# Mutating a minibinder against a pyridoxamine 5'-phosphate oxidase family protein

The target is a pyridoxamine 5'-phosphate oxidase family protein from a Thermoleophilaceae bacterium.

Target sequence: MAAANLAELPGWARELLERSPVGHLSYLDDRGRPRVLPVTFAVVGEDLWTAIDQKPKRKPADKIARVRYLRRRPQAALCVDHYEDDWSRLAWVQVMASVEVSEAAGGEGSSGLEALRAKYGHYVDDPPDGPFLSLRPERVLCWRASED

Starting binder: GGGEENLTPEELDEVDIVADAVVDYAEEFEKTGNPELLDYLKEYLKEDRPEEIKKRLNGFYDDIKELIKKGVFKNFKSYEEKKEFVKEEIRKR

The predicted pose of the binder on its target:
Amino acid sequence: MAAANLAELPGWARELLERSPVGHLSYLDDRGRPRVLPVTFAVVGEDLWTAIDQKPKRKPADKIARVRYLRRRPQAALCVDHYEDDWSRLAWVQVMASVEVSEAAGGEGSSGLEALRAKYGHYVDDPPDGPFLSLRPERVLCWRASED
Amino acid sequence: GGGEENLTPEELDEVDIVADAVVDYAEEFEKTGNPELLDYLKEYLKEDRPEEIKKRLNGFYDDIKELIKKGVFKNFKSYEEKKEFVKEEIRKR
């Protein structure tokens, strides 16, 4: 199934995005090579939010590079899936999005920070500093085995 | 002028990429004062890239580091002005 935004998704796909603790974020580096990494993320209205520096003690250079890549090519994909040994229960959602970098505290990053803290208990006492990425979906694909 | 001869589209793209990186390191250094950012910039400038750009970047770290430390980048009004300054500094070489 293909949708233009999160509001058009079936209930099961929206639930998968809201409940899954890990998404796999993909984007291009400054030379057009693909990068992919696991991220925490949260749904805020029709957008998805993630922190650029989600782990403590990440080197400043990694954060700077990721911001630079996404400024130069402001497109990303987020994949969320459910795997279990009963393959009749497999599912995934793939969000293709435009990306904006948001500064922390008081702006768009503030609303993403609150959503992340609501979803992840670790962030209540140790919130990410930002900056944040807001992902505006442009195309969403979803599939589950029970509806194949 | 000397050293501003025609670059290929690929070499021009590399100048653009390097300029983004230099400005990002400069701005973060100006915000934080963290000297490790200059070390990261030094390592970034050593990365493999087209030979013509490698030649132009010989000695560039020492020059651009001094400008960053002197606060020259604070005199620009926008990210794009900073980036264009860096691109021109590379093209002159």

All structures and binding outcomes here are predictions from modeled interfaces, not measurements.

## Step 1: E14→A/D24→E/L37→P/D48→N

Q: How do these mutations in the binder's first two helices and a loop fare?

A: The variant ranks worse than the start and has no reliable pose. Originally, E14 and D24 form salt bridges with target R31 and R71, and L37 rests against target P60. Alanine cannot keep its bridge, and proline may distort helix 2.

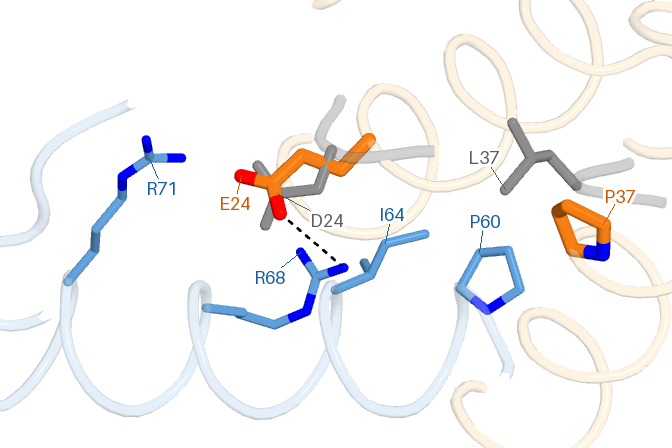
D24→E/L37→P near target P60, I64, R68 and R71, with old side chains gray, new ones orange and target residues blue. The close-ups each come from a single predicted structure, whose polar contacts are dashed; only those that persist from model to model count as bonds in the text.

## Step 2: D48→K/Y79→R

Q: What does positive charge do in a loop and helix 5?

A: It ranks better, and this variant becomes the incumbent. Binder position 48 still only grazes target R31, while R79 puts a like charge near target R71, so neither contact explains the gain. The benefit may be indirect, as D24 now nestles against target I64 and R68.

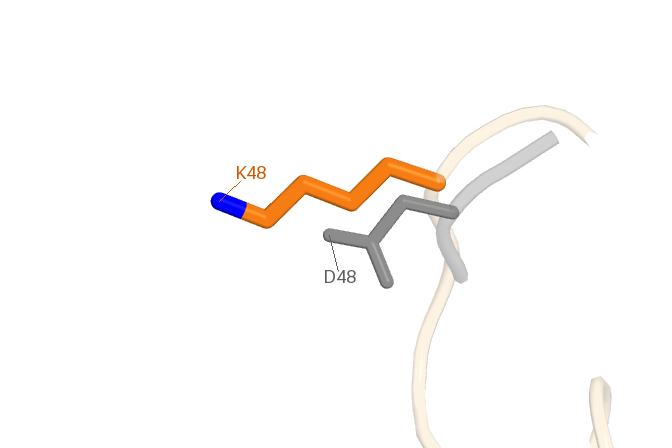
D48→K, with no target residue close enough to draw.

## Step 3: D13→E/D16→E/K54→E/R79→Y

Q: What if two helix 1 acids lengthen, a helix 3 charge flips and Y79 returns?

A: The design comes out behind in the prediction, its placement uncertain. D13 and D16 both pair with target R72 in the incumbent, and longer side chains may fit those bridges poorly.

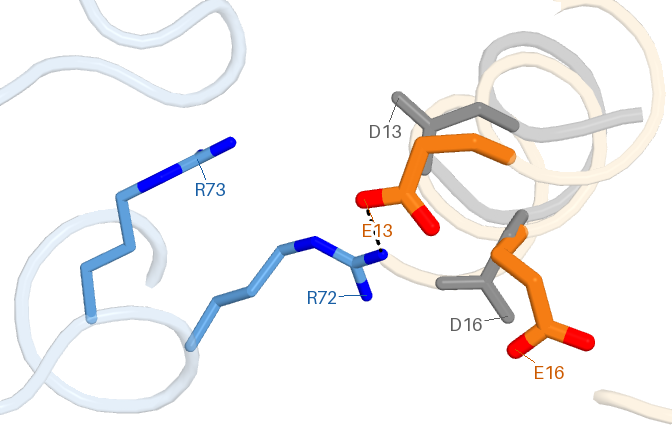
D13→E/D16→E beside target R72 and R73.

## Step 4: D20→E/R79→Y

Q: How does the same reversion fare with a different helix 1 acid lengthened?

A: It ranks worse, with no dependable pose. D20 lies against target R68 and bridges to target R72. That spacing may favor aspartate, though losing binder R79 could also be responsible.

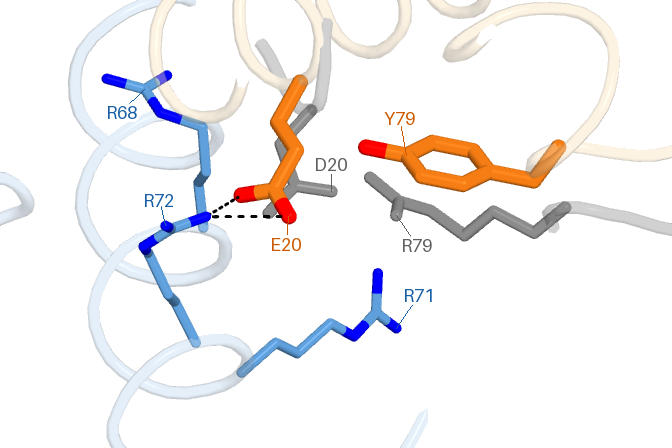
D20→E/R79→Y with target R68, R71 and R72.

## Step 5: E14→I/I17→E/D20→E/Y25→F

Q: What follows from four mutations along helix 1?

A: The variant ranks far worse and cannot be placed reliably. Isoleucine removes the charge pairing E14 with target R31. Binder I17, D20 and Y25 meet target D30, R68 and I64 respectively, so several contacts may suffer together.

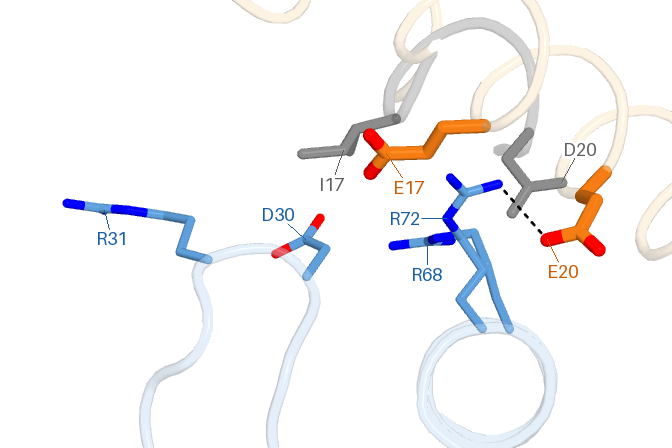
I17→E/D20→E near target D30, R31, R68 and R72.

## Step 6: Y40→M/K48→Y

Q: Suppose helix 2 gives up a tyrosine and the following loop gains one?

A: The prediction puts this far behind, without a settled pose. Y40 covers target K59, P60 and A61, and flexible methionine may replace its flat ring poorly. The incumbent's K48 also disappears, confounding the comparison.

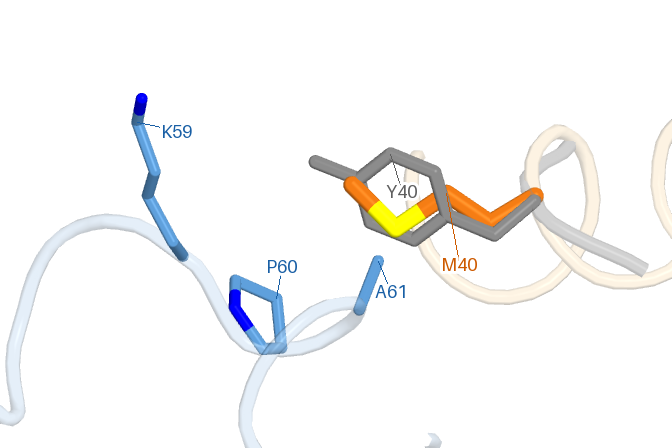
Y40→M beside target K59, P60 and A61.

## Step 7: E14→Y/A21→Q/Y40→W/R49→E

Q: How do larger helical side chains combine with a loop charge reversal?

A: They rank far worse, leaving the new contacts unknown. Glutamine may crowd target R68, which small A21 touches, and tryptophan may crowd target P60. E14's bridge to target R31 goes too, although E49 should ease repulsion there.

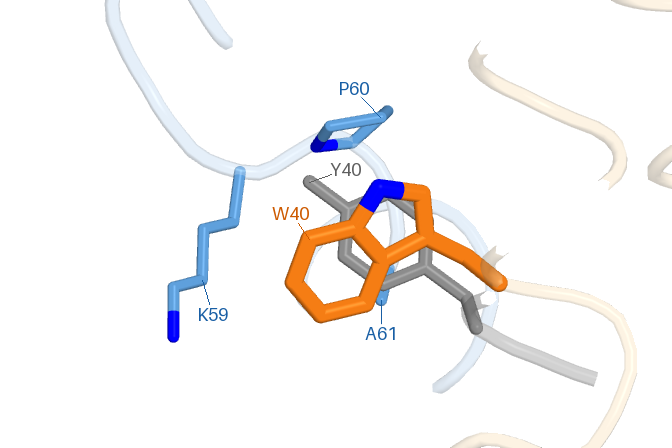
Y40→W with target K59, P60 and A61.

## Step 8: D16→Y/D24→Y/Y40→F/E47→I

Q: What if three binder acids turn neutral and Y40 loses its hydroxyl?

A: This ranks far worse, with no trustworthy geometry. D16, D24 and loop residue E47 bridge to target R72, R71 and R31 respectively. Losing those charges could explain the result, so the hydroxyl's value remains unclear.

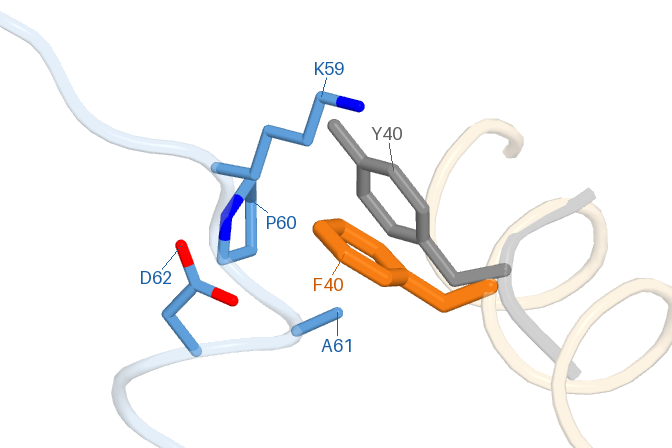
Y40→F laid onto the earlier design's pose, near target K59, P60, A61 and D62.

## Step 9: E14→K/A21→Q/Y25→W/E47→D

Q: Where does a bulkier, less acidic helix 1 land, alongside a shorter loop acid?

A: It comes out far behind in the prediction, its pose unresolved. E14 and E47 both pair with target R31, which lysine may repel and aspartate may not reach. Added bulk could also disturb A21's and Y25's contacts with target R68 and I64.

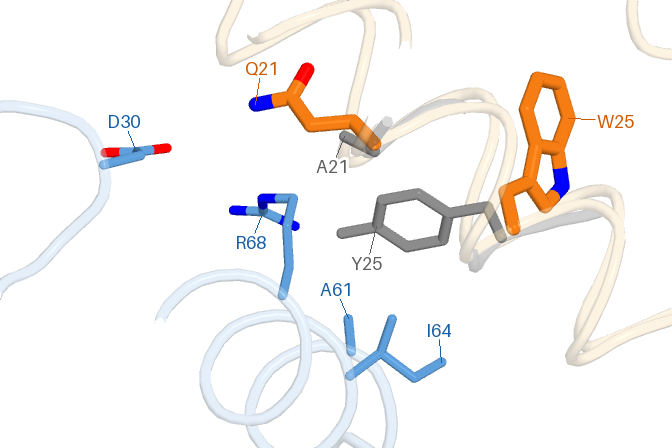
A21→Q/Y25→W near target D30, A61, I64 and R68.

## Step 10: I17→E/L67→K

Q: What happens when hydrophobic residues in helices 1 and 4 become charged?

A: The design ranks far worse, and no clear pose emerges. I17 touches target D30, which could repel glutamate in this orientation. L67 has no consistent target contact, but lysine there might unsettle the binder's fold.

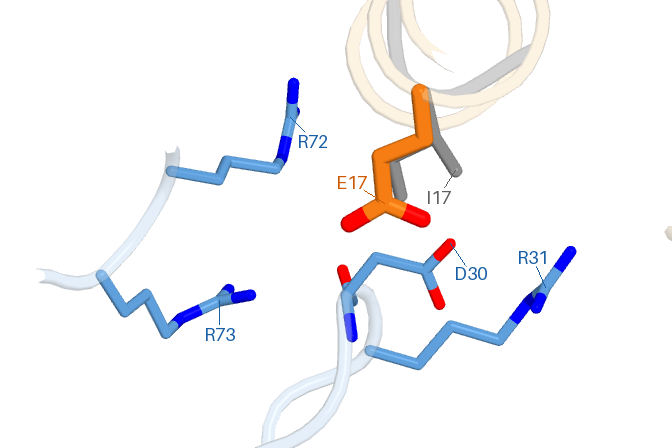
I17→E laid onto the earlier design's pose, with target D30, R31, R72 and R73.

## Step 11: E28→K/L37→F/R49→Q/R79→D

Q: How do three scattered charge changes and a new helix 2 ring perform?

A: They rank far worse, with the docking uncertain. Removing binder arginines near target R31 and R71 looks helpful. However, E28 and L37 sit against target I64 and P60, where their replacements may fit badly.

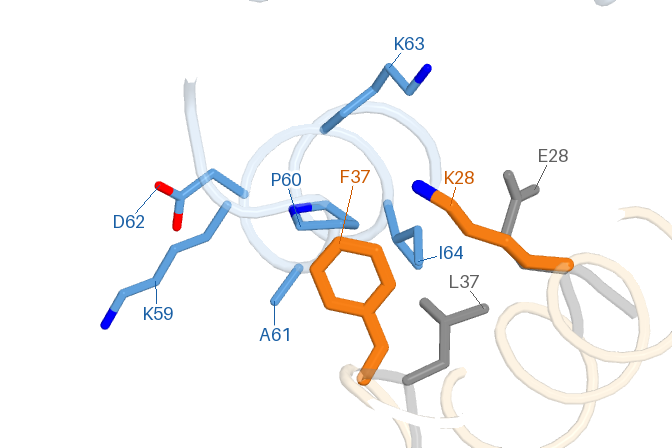
E28→K/L37→F laid onto the earlier design's pose, beside target K59 through I64.

## Step 12: D20→N/L37→A

Q: What about an amide in helix 1 and a smaller residue in helix 2?

A: The pair comes out behind in the prediction and lacks a reliable pose. Asparagine cannot keep D20's salt bridge to target R72, and alanine probably covers less of target P60.

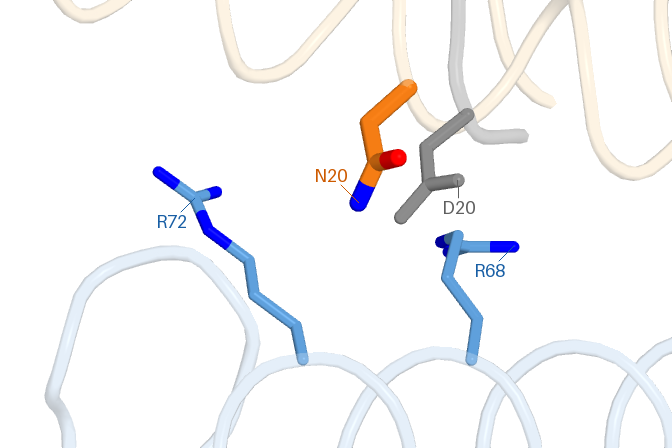
D20→N beside target R68 and R72.

## Step 13: I17→D/N34→D/Y44→E/E80→K

Q: What do acids in helix 1, a loop and helix 2 do, together with lysine in helix 5?

A: The variant ranks far better and becomes the incumbent. The pose shifts. Where I17 touched target D30, D17 bridges to target R68 and R72 and makes a backbone hydrogen bond with the former. E44 pairs with both arginines, whereas Y44 only brushed the target. D34 settles against target P60, and position 80 still makes no consistent contact.

Binder E14 and D16 lose their bridges, while D20 moves from target R68 to R71. Concentrating acids around the arginines plausibly drives the gain, though no mutation is isolated.

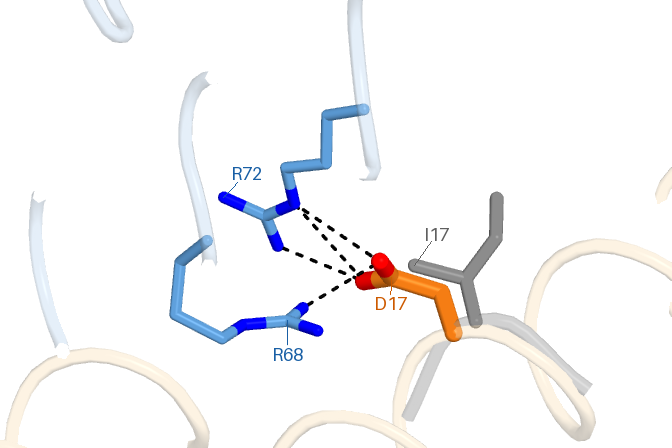
I17→D with target R68 and R72, the earlier binder laid onto the variant's pose.

## Step 14: Y40→L/R49→M

Q: How do aliphatic replacements in helix 2 and the following loop compare?

A: They rank far worse. Y40 touches target A61 and A65 and hydrogen-bonds to target D62; leucine keeps only the first contact. M49 removes a like charge near target R72, but binder K48 now approaches that arginine. D17's backbone hydrogen bond and E36's bridge to target K59 also vanish, suggesting that tyrosine helps seat the interface.

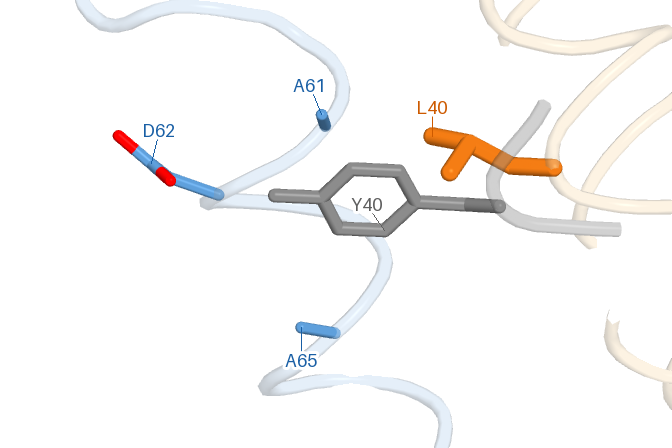
Y40→L near target A61, D62 and A65.

## Step 15: D17→S/Y25→R/K31→R/D34→R

Q: What if helix 1 and the next loop take a serine and three arginines?

A: The design falls far behind in the prediction, with no firm placement. Serine forfeits D17's salt bridges, and arginine replaces a ring lying against target I64 and R68, probably adding repulsion.

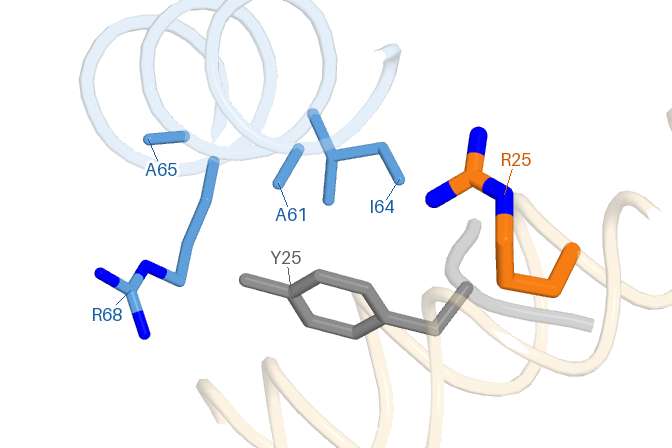
Y25→R with target A61, I64, A65 and R68.

## Step 16: D20→E/E27→G/E28→L/Y40→E

Q: How does redistributing acids across helices 1 and 2 turn out?

A: It ranks far worse, and the pose is doubtful. Leucine cannot keep E28's bridge to target K63, and E40 may repel target D62. Glycine removes a like charge near target E103 but could loosen helix 1.

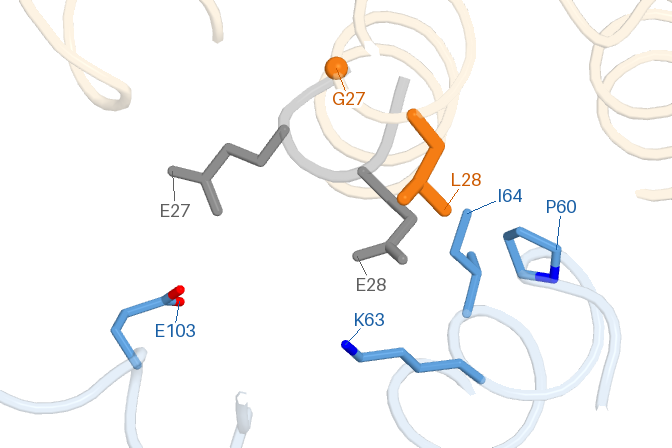
E27→G/E28→L near target P60, K63, I64 and E103.

## Step 17: D17→N/K31→Q/E47→T/R49→E

Q: Suppose three charged binder residues become neutral and a loop arginine turns acidic?

A: The result ranks far worse, without a credible pose. D17 and E47 both bridge to target R72 in the incumbent, and a new acid at binder position 49 apparently cannot compensate for neutralizing them.

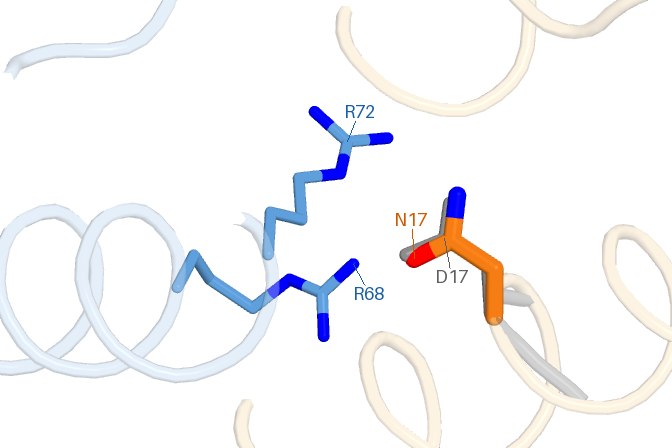
D17→N laid onto the earlier design's pose, beside target R68 and R72.

## Step 18: D24→Q/E27→H/T32→V/E47→V

Q: What comes of replacing three acids and a threonine in helix 1 and a loop?

A: This comes out far behind in the prediction, its contacts undetermined. D24 bridges to target R68 and R71, and E47 to target R72. Losing those charges probably matters more than swapping T32 for similarly sized valine against target P60.

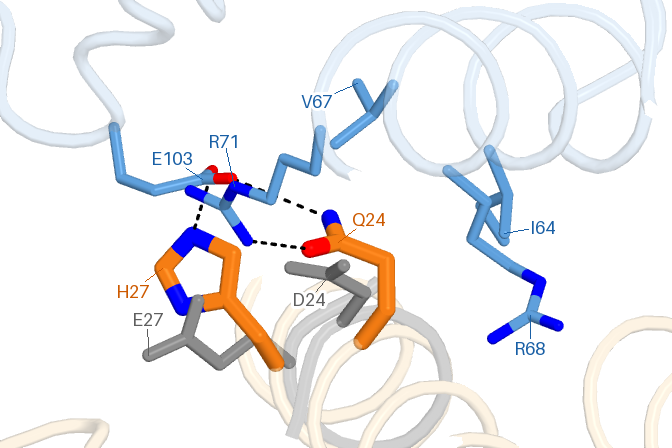
D24→Q/E27→H with target I64, V67, R68, R71 and E103.

## The final design and what the target favors

The best design carries I17→D/N34→D/Y44→E/D48→K/Y79→R/E80→K, from steps 2 and 13. It ranks far better than the start and has a confidently predicted interface.

Final binder: GGGEENLTPEELDEVDDVADAVVDYAEEFEKTGDPELLDYLKEELKEKRPEEIKKRLNGFYDDIKELIKKGVFKNFKSRKEKKEFVKEEIRKR

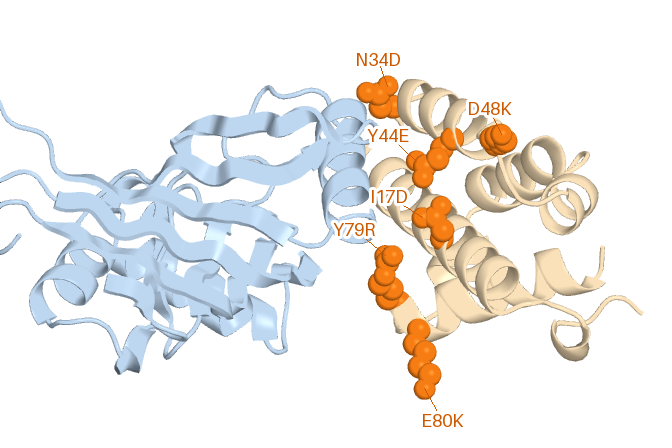
The whole final complex, with the target pale blue, the binder pale orange and side chains that differ from the start as orange spheres.

The predictions favor acids facing the target's R68, R71 and R72, supplied by binder D17, D24, E44 and E47. Binder E28 and E36 extend this charge pairing to target K63 and K59. The target's nonpolar patch of P60, A61, I64 and A65 suits binder Y25, L37 and Y40, with Y40 also hydrogen-bonding to target D62. Small side chains, A21 and D20, fit against the target's arginines.

The predictions disfavor neutralizing the bridging acids, adding positive charge along helix 1's contact face, enlarging D20 or A21, and replacing L37 or Y40. Because every step combines mutations, these preferences for individual positions remain inferences.